# Minibinder variants against a bacterial peptidyl-prolyl cis-trans isomerase

The target is a bacterial peptidyl-prolyl cis-trans isomerase.

Target sequence: MGRQKNNNKNAGKKRGRGGAGQNRAETEAFLEKNRKKPDVIVTPSGLQYTIKEPGTGKSPDEWSTVEVNQRILLVDGTVIKDTYHGTETDTFTMAEAIDGLKEGLPLMKEGGKFRFVVPPDLAWGKRGAGDKIGPYAALIFDIRLEKVAE

Starting binder sequence: NLDEPLTEEEKEIARALSKRVDELFERVFGIDIEGEFDEELREAVLEAVEELFEDLDPEEIEIVLRMLNKSFKRRPGGEEVMAEIEELARRYQ

Co-folded model of the target and the binder:
């Protein structure tokens, strides 16, 4: 079980060496640099994405279950999950998706391949999640949408 | 049957409840991205669900049950937790 209590309350601190302030500074720098790339689209929420392949099939809606291949990374390149090198896809309901994917996946169609850069406010925020996702972490999702079901 | 999809009318009700349900999912799952239902998570879920049911009529409860089932049944321990949630729901019907 990856449950943990996260008491990091260092919002507003910039940098440091390996702490919440450093994570926040790295996140802000990454997000600022990424949004300047010509193929990156930034939505009003701050979600950033790039269309690698547009897809042709159905798009998910808020009631869908999706099956994806995905690689999830931190901005420093740490791989949190990678189904492409495993034997199984990931399947989840839209209701249980983080806010960034609740917004982003409906932009895709089956067969599509997007890269999402999800700011912490659309993911796990200042608390982080478990042992793998620290405070103020942006997440990078390389997603291929394999199947959409209701 | 908890596996039946929501009708269009039921989806309107579900949408009106969506903020409450999103808060429940965040409370339960927002910290534990790989977790199975251990005793602590189970208790947190049951407490959150009971608080939610207190304000809902029977039709709303049935819709919430189907929303929760769709998410929970695939997690390890989720079928057992859903059975407990169904038992709890009977007390509000």
């Amino acid at each position: 079980m990856g449950r943990q209590k996260n008491n990091n309350k260092n919002a507003g601190k910039k940098r440091g060496r390996g702490g919440a302030g450093q994570n926040r500074a790295e996140t802000e720098a990454f997000l600022e640099k990424n949004r300047k790339k010509p193929d990156v689209i930034v939505t009003p929420s701050g979600l950033q994405y790039t269309i690698k392949e547009p897809g042709t099939g159905k798009s998910p809606d808020e009631w869908s279950t999706v099956e994806v291949n995905q690689r999830i990374l931190l901005v420093d390149g740490t791989v949190i999950k990678d189904t492409y090198h495993g034997t199984e896809t990931d399947t989840f309901t839209m209701a249980e998706a983080i806010d960034g994917l609740k917004e982003g996946l409906p932009l895709m169609k089956e067969g599509g391949k997007f890269r999402f850069v999800v700011p912490p406010d659309l993911a796990w925020g200042k608390r982080g999640a478990g042992d793998k996702i620290g405070p103020y972490a942006a997440l990078i999702f390389d997603i291929r949408l394999e199947k959409v079901a209701e | 049957n908890l596996d039946e999809p929501l009708t269009e009318e039921e989806k309107e009700i579900a949408r009106a409840l969506s903020k409450r349900v999103d808060e429940l999912f965040e409370r339960v799952f927002g910290i534990d991205i790989e977790g199975e239902f251990d005793e602590e998570l189970r208790e947190a879920v049951l407490e959150a669900v009971e608080e939610l049911f207190e304000d809902l009529d029977p039709e709303e409860i049935e819709i919430v049950l189907r929303m929760l089932n769709k998410s929970f049944k695939r997690r390890p321990g989720g079928e057992e937790v859903m059975a407990e949630i169904e038992e709890l729901a009977r007390r509000y019907q």

All structures and binding effects described here are computed, and none has been measured experimentally.

## Helix 1 and the adjoining loop

In trial 1, Arg15Val in helix 1 of the binder is predicted to disfavor binding. The swap replaces a long, positive side chain with a short, branched one that is less suited to a helix. Neither version has a reliable placement on the target, so contacts cannot explain the loss.

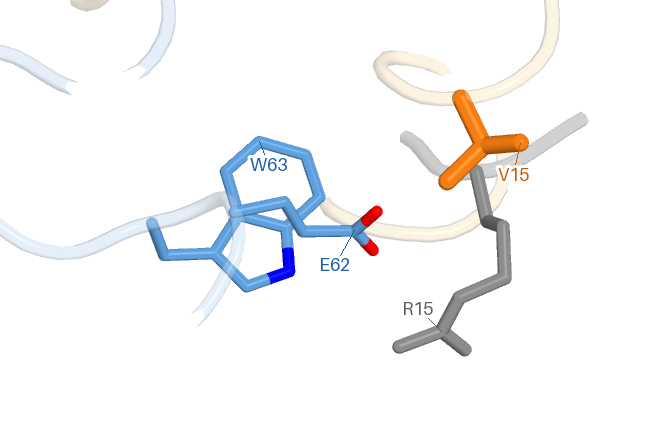
Arg15Val is shown with target Glu62 and Trp63, with the old side chain gray, the new one orange and target residues blue. Only one of the repeated predictions is pictured each time, with dashes for its possible hydrogen bonds; the discussion ignores those that don't recur across predictions.

Trial 2 compares Asp32Glu, at the end of helix 1, with the starting design, and the prediction is a tie. The variant can be placed on the target, but Glu32 makes no lasting contact with it. Lengthening this acidic side chain appears to matter little.

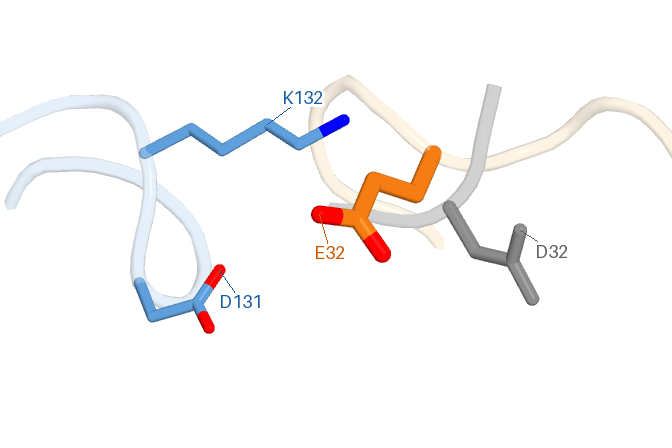
Asp32Glu is shown with target Asp131 and Lys132, with the old binder overlaid on the new pose.

The Glu36Asp variant of trial 3 brings neither gain nor loss in predicted binding. This loop residue keeps its negative charge, and the shorter Asp36 does not consistently reach the target. The starting design stays in place.

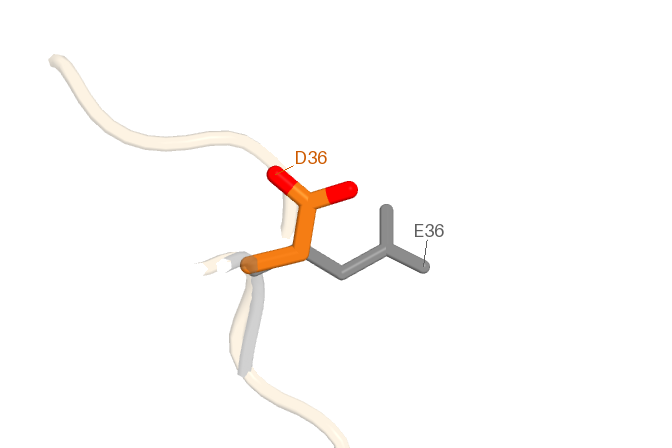
Glu36Asp is shown with the old binder overlaid on the new pose and no target residue near enough to draw.

When Lys11Ser is introduced into helix 1 in trial 4, binding is expected to weaken. Serine lacks both the charge and the long hydrocarbon stem of lysine. The placement is uncertain before and after, so no particular contact can be held responsible.

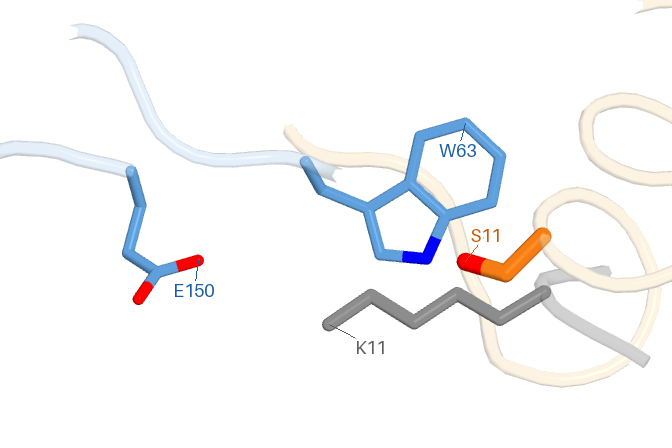
Lys11Ser is shown with target Trp63 and Glu150.

In trial 5, Arg15Phe disfavors binding in the model, and again neither pose is dependable. A large aromatic ring and a small valine have now both fared worse than arginine. This suggests that position 15 needs something a hydrophobic side chain lacks, perhaps the positive charge.

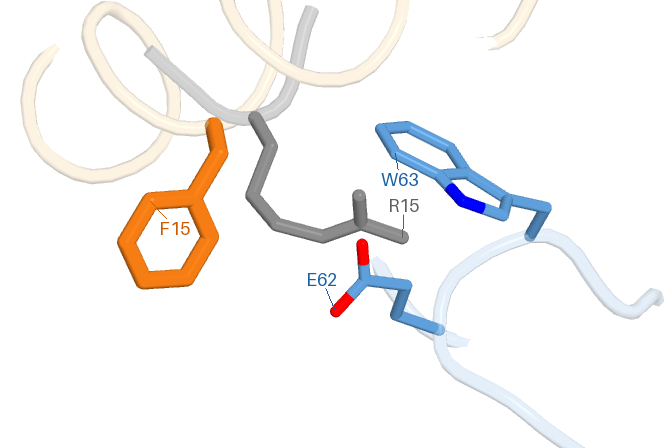
Arg15Phe is shown with target Glu62 and Trp63.

Trial 6 sets the loop swap Glu34Gly against the starting design, and the predicted advantage goes to the variant, which becomes the best design so far. The binder now has a credible pose, although Gly34 only grazes target Glu96. Removing a negative charge near that glutamate, or freeing the loop to bend, may help, but so faint a contact does not establish the cause.

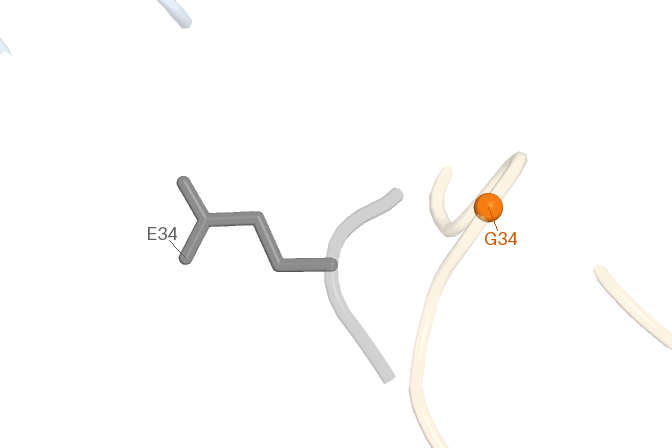
Glu34Gly is shown with the old binder overlaid on the new pose and no target residue within drawing range.

## Helix 1 near target Arg127 and Lys102

The Glu26Gln variant of trial 7 is predicted to bind better and is kept. Glu26, in helix 1, forms a salt bridge with target Arg127, whereas the neutral Gln26 holds no steady contact. The contacts do not explain the gain, but the salt bridge is evidently dispensable. Exposed ion pairs often contribute little because water competes for both charges.

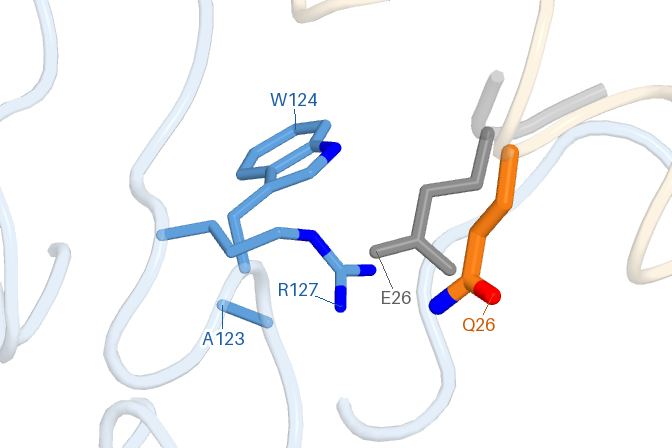
Glu26Gln is shown with target Ala123, Trp124 and Arg127.

When Asp22Ser is added to helix 1 in trial 8, predicted binding improves greatly, and the swap is carried forward. Asp22 forms a salt bridge with target Lys102. Ser22 keeps a hydrogen bond to that lysine and adds one to the backbone of target Ala95. One turn along the helix, binder Gln26 now hydrogen-bonds to the backbone of target Ala97, packs against Ile98 and uses its own backbone to hydrogen-bond with Trp124. A small, neutral side chain that can both donate and accept hydrogen bonds probably lets this stretch of helix settle against the target.

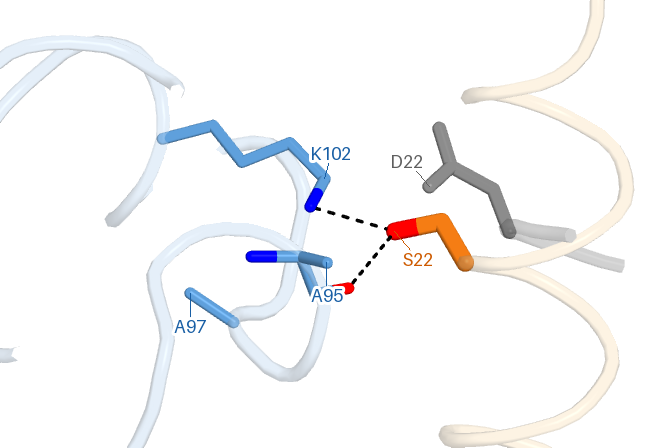
Asp22Ser is shown with target Ala95, Ala97 and Lys102.

In trial 9, Arg27Asp in helix 1 has a neutral influence on predicted binding and is not retained. Arg27 has no persistent target contact, while Asp27 forms a salt bridge with target Arg127, and binder Gln26 gains packing against target Trp124. As in trial 7, pairing an acid with Arg127 brings no evident benefit.

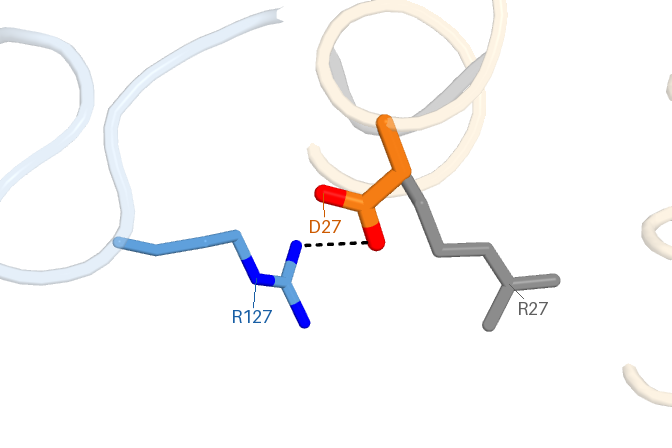
Arg27Asp is shown with target Arg127.

## Contacts around target Phe92 and Trp63

Trial 10 compares the loop swap Ile33Gln with the best design so far, and the computed result is a tie, so isoleucine stays. Ile33 packs against Phe92, on a strand of the target, whereas the polar Gln33 only brushes Phe92 and Lys81. Binder Gln26 again picks up packing against target Trp124. Either the hydrophobic contact at position 33 is worth little, or this gain offsets its loss.

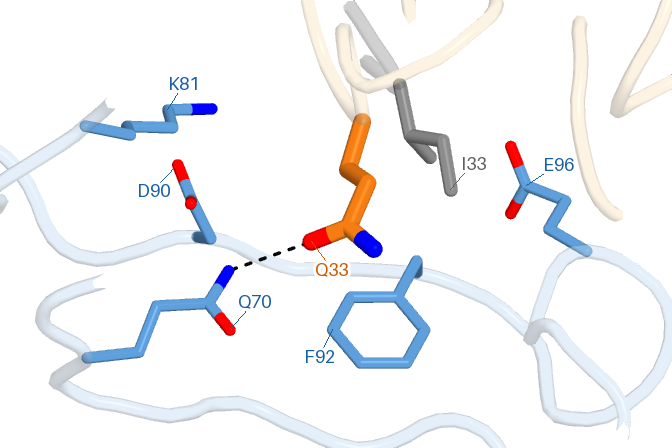
Ile33Gln is shown with target Phe92, Lys81 and neighboring residues.

The variant of trial 11, which combines Ala14Glu, Arg15Ala and Gln26Leu in helix 1 with Ile33Trp in the loop, is predicted to bind far worse and is dropped. Glu14 packs against target Trp63 as alanine does, but Ala15 gives up the packing and salt bridge that Arg15 makes with target Glu62. Leu26 lies against target Ile98 and Trp124, without the hydrogen bonds that Gln26 makes to Ala97 and Trp124.

The bulky Trp33 extends the contact with target Phe92 to Gln70, Ile72 and Asp90. Meanwhile, binder Ile31 leaves target Ile72 and Ile133 for packing and a backbone hydrogen bond with Lys81. Broader packing therefore does not ensure a better prediction. Losing Arg15 is a plausible contributor, given trials 1 and 5, but the four swaps cannot be separated.

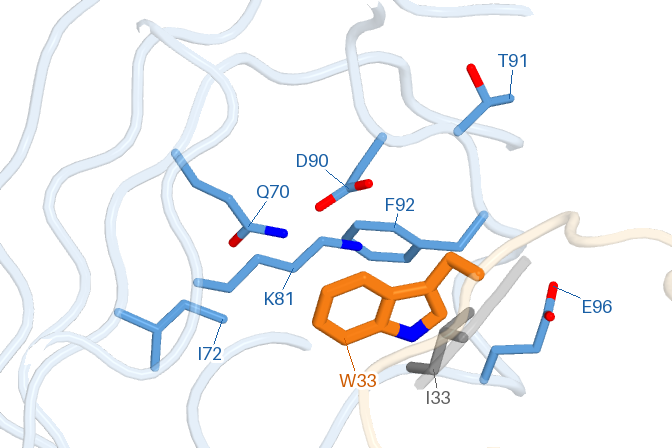
Ile33Trp is shown with target Gln70, Ile72, Asp90, Phe92 and their neighbors.

## Helix 3 and neighboring binder positions

When trial 12 introduces Arg20Pro in helix 1, Ile33Gln in the loop, and Met67Arg and Arg74Leu in helix 3, binding is expected to improve, and all four swaps are carried forward. Position 20 has no stable target contact before or after, and Gln33 gives up the packing against target Phe92. Arg67 rests on target Trp63, which Met67 does not consistently reach. Arginine suits an aromatic partner because both its stem and its flat, charged tip can lie against the rings.

Arg74 packs against target Thr91, hydrogen-bonds to its backbone and forms a salt bridge with Glu96. Leu74 trades the polar interactions for packing against target Thr65, Thr91 and Phe92, a strand surface whose methyl groups and ring suit a hydrophobic side chain. Binder Gln26 also loses its hydrogen bond to target Ala97. The helix 3 swaps are the likeliest source of the gain, since Ile33Gln alone is neutral, but neither is tested by itself.

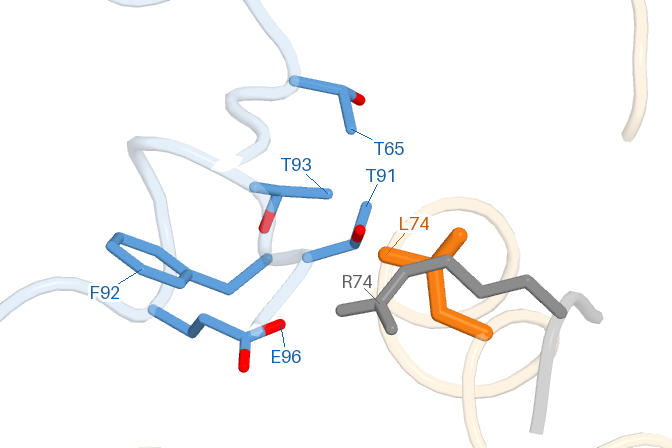
Arg74Leu is shown with target Thr65, Thr91, Phe92, Thr93 and Glu96.

In trial 13, Leu6Ile in the N-terminal loop, Ser22Glu in helix 1, and Arg67Met and Ser71Ala in helix 3 together strongly disfavor predicted binding, and none is kept. Leu6 and Arg67 both pack against target Trp63, whereas Ile6 only skims it and Met67 merely grazes Ala95. Ala71 has no hydroxyl, so it loses the hydrogen bond of Ser71 to target Glu96, and it retains only faint contact with Glu96 and Thr93.

Glu22 replaces the hydrogen bond to target Lys102 with a salt bridge, but it also brings a negative charge close to target Asp99. Binder Lys19 gains a salt bridge with that aspartate. Repulsion from Asp99 could explain why designs with either acid at position 22 fare worse than those with serine, although here the loss may come from any of the four swaps.

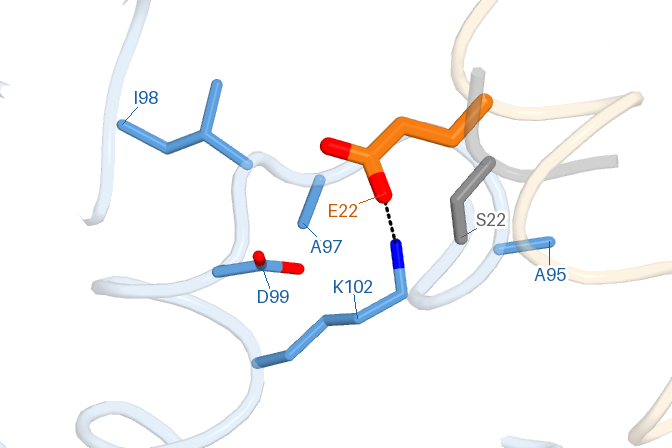
Ser22Glu is shown with target Asp99, Lys102 and nearby residues.

## The two ends of helix 1

Trial 14 sets Ile31Pro, near the end of helix 1, against the best design so far, and the prediction is a tie, so the swap is not adopted. Ile31 has no regular target contact in this design, while Pro31 packs against target Ile80, Trp124 and Ile133. Proline's ring suits these nonpolar neighbors, but its disturbance of the helix may cancel any benefit.

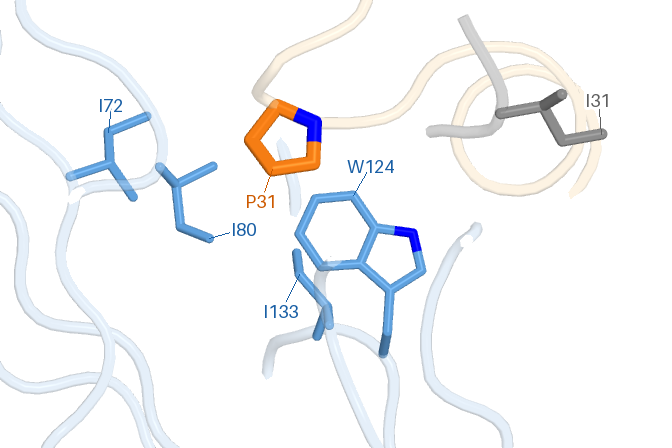
Ile31Pro is shown with target Ile72, Ile80, Trp124 and Ile133, with the old binder overlaid on the new pose.

The Lys11Gly variant of trial 15 is computed to bind far worse and is discarded. Lys11, early in helix 1, packs against target Trp63, and glycine leaves only a trace of that contact. Together with the serine result in trial 4, this suggests that the position needs a side chain long enough to cover the tryptophan. Glycine may also loosen the helix.

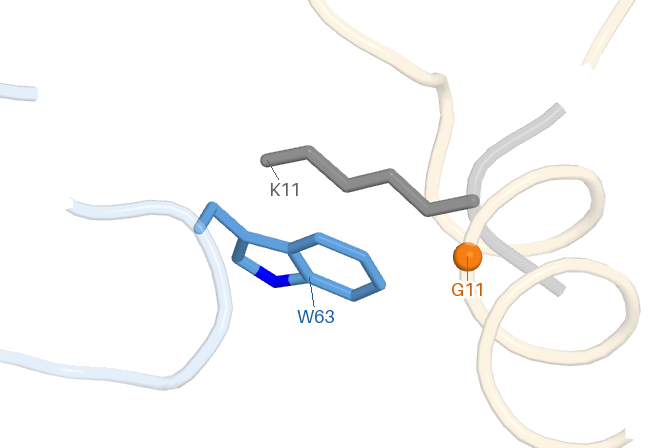
Lys11Gly is shown with target Trp63.

## The final design and the target's preferences

The best design overall comes from trial 12 and carries Arg20Pro, Asp22Ser, Glu26Gln, Ile33Gln, Glu34Gly, Met67Arg and Arg74Leu. It has a confidently modeled interface and is predicted to bind far better than the starting design.

Final binder sequence: NLDEPLTEEEKEIARALSKPVSELFQRVFGIDQGGEFDEELREAVLEAVEELFEDLDPEEIEIVLRRLNKSFKLRPGGEEVMAEIEELARRYQ

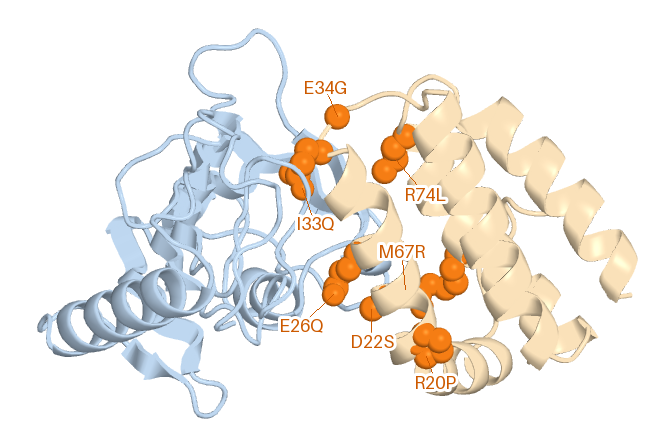
The final complex is shown with the target pale blue, the binder pale orange and the side chains that differ from the start as orange spheres.

The predictions favor a binder that surrounds Trp63, on a loop of the target. Binder Leu6, Lys11, Ala14, Arg15 and Arg67 pack against it, while Lys70 hydrogen-bonds to its backbone and rests on target Thr93. Long, positive side chains are preferred at positions 11 and 15, and Arg15 also pairs with target Glu62.

Along the target's helical surface, the predictions favor neutral polar residues. These are binder Ser22 bonding to Lys102, Gln26 resting on the nearby loop residue Trp124 and, less certainly, Ser71 bonding to Glu96. Hydrophobic packing completes the interface, with binder Phe25 against target Ala95 and Glu96 and Leu74 on the strands, although neither is tested alone. Glycine is preferred to glutamate at loop position 34.

The swaps to avoid, according to the predictions, are small residues at position 11, hydrophobic replacements for Arg15, and acids at positions 22 and 26. Salt bridges to target Arg127 and extra packing from binder positions 31 or 33 show no predicted benefit in these trials.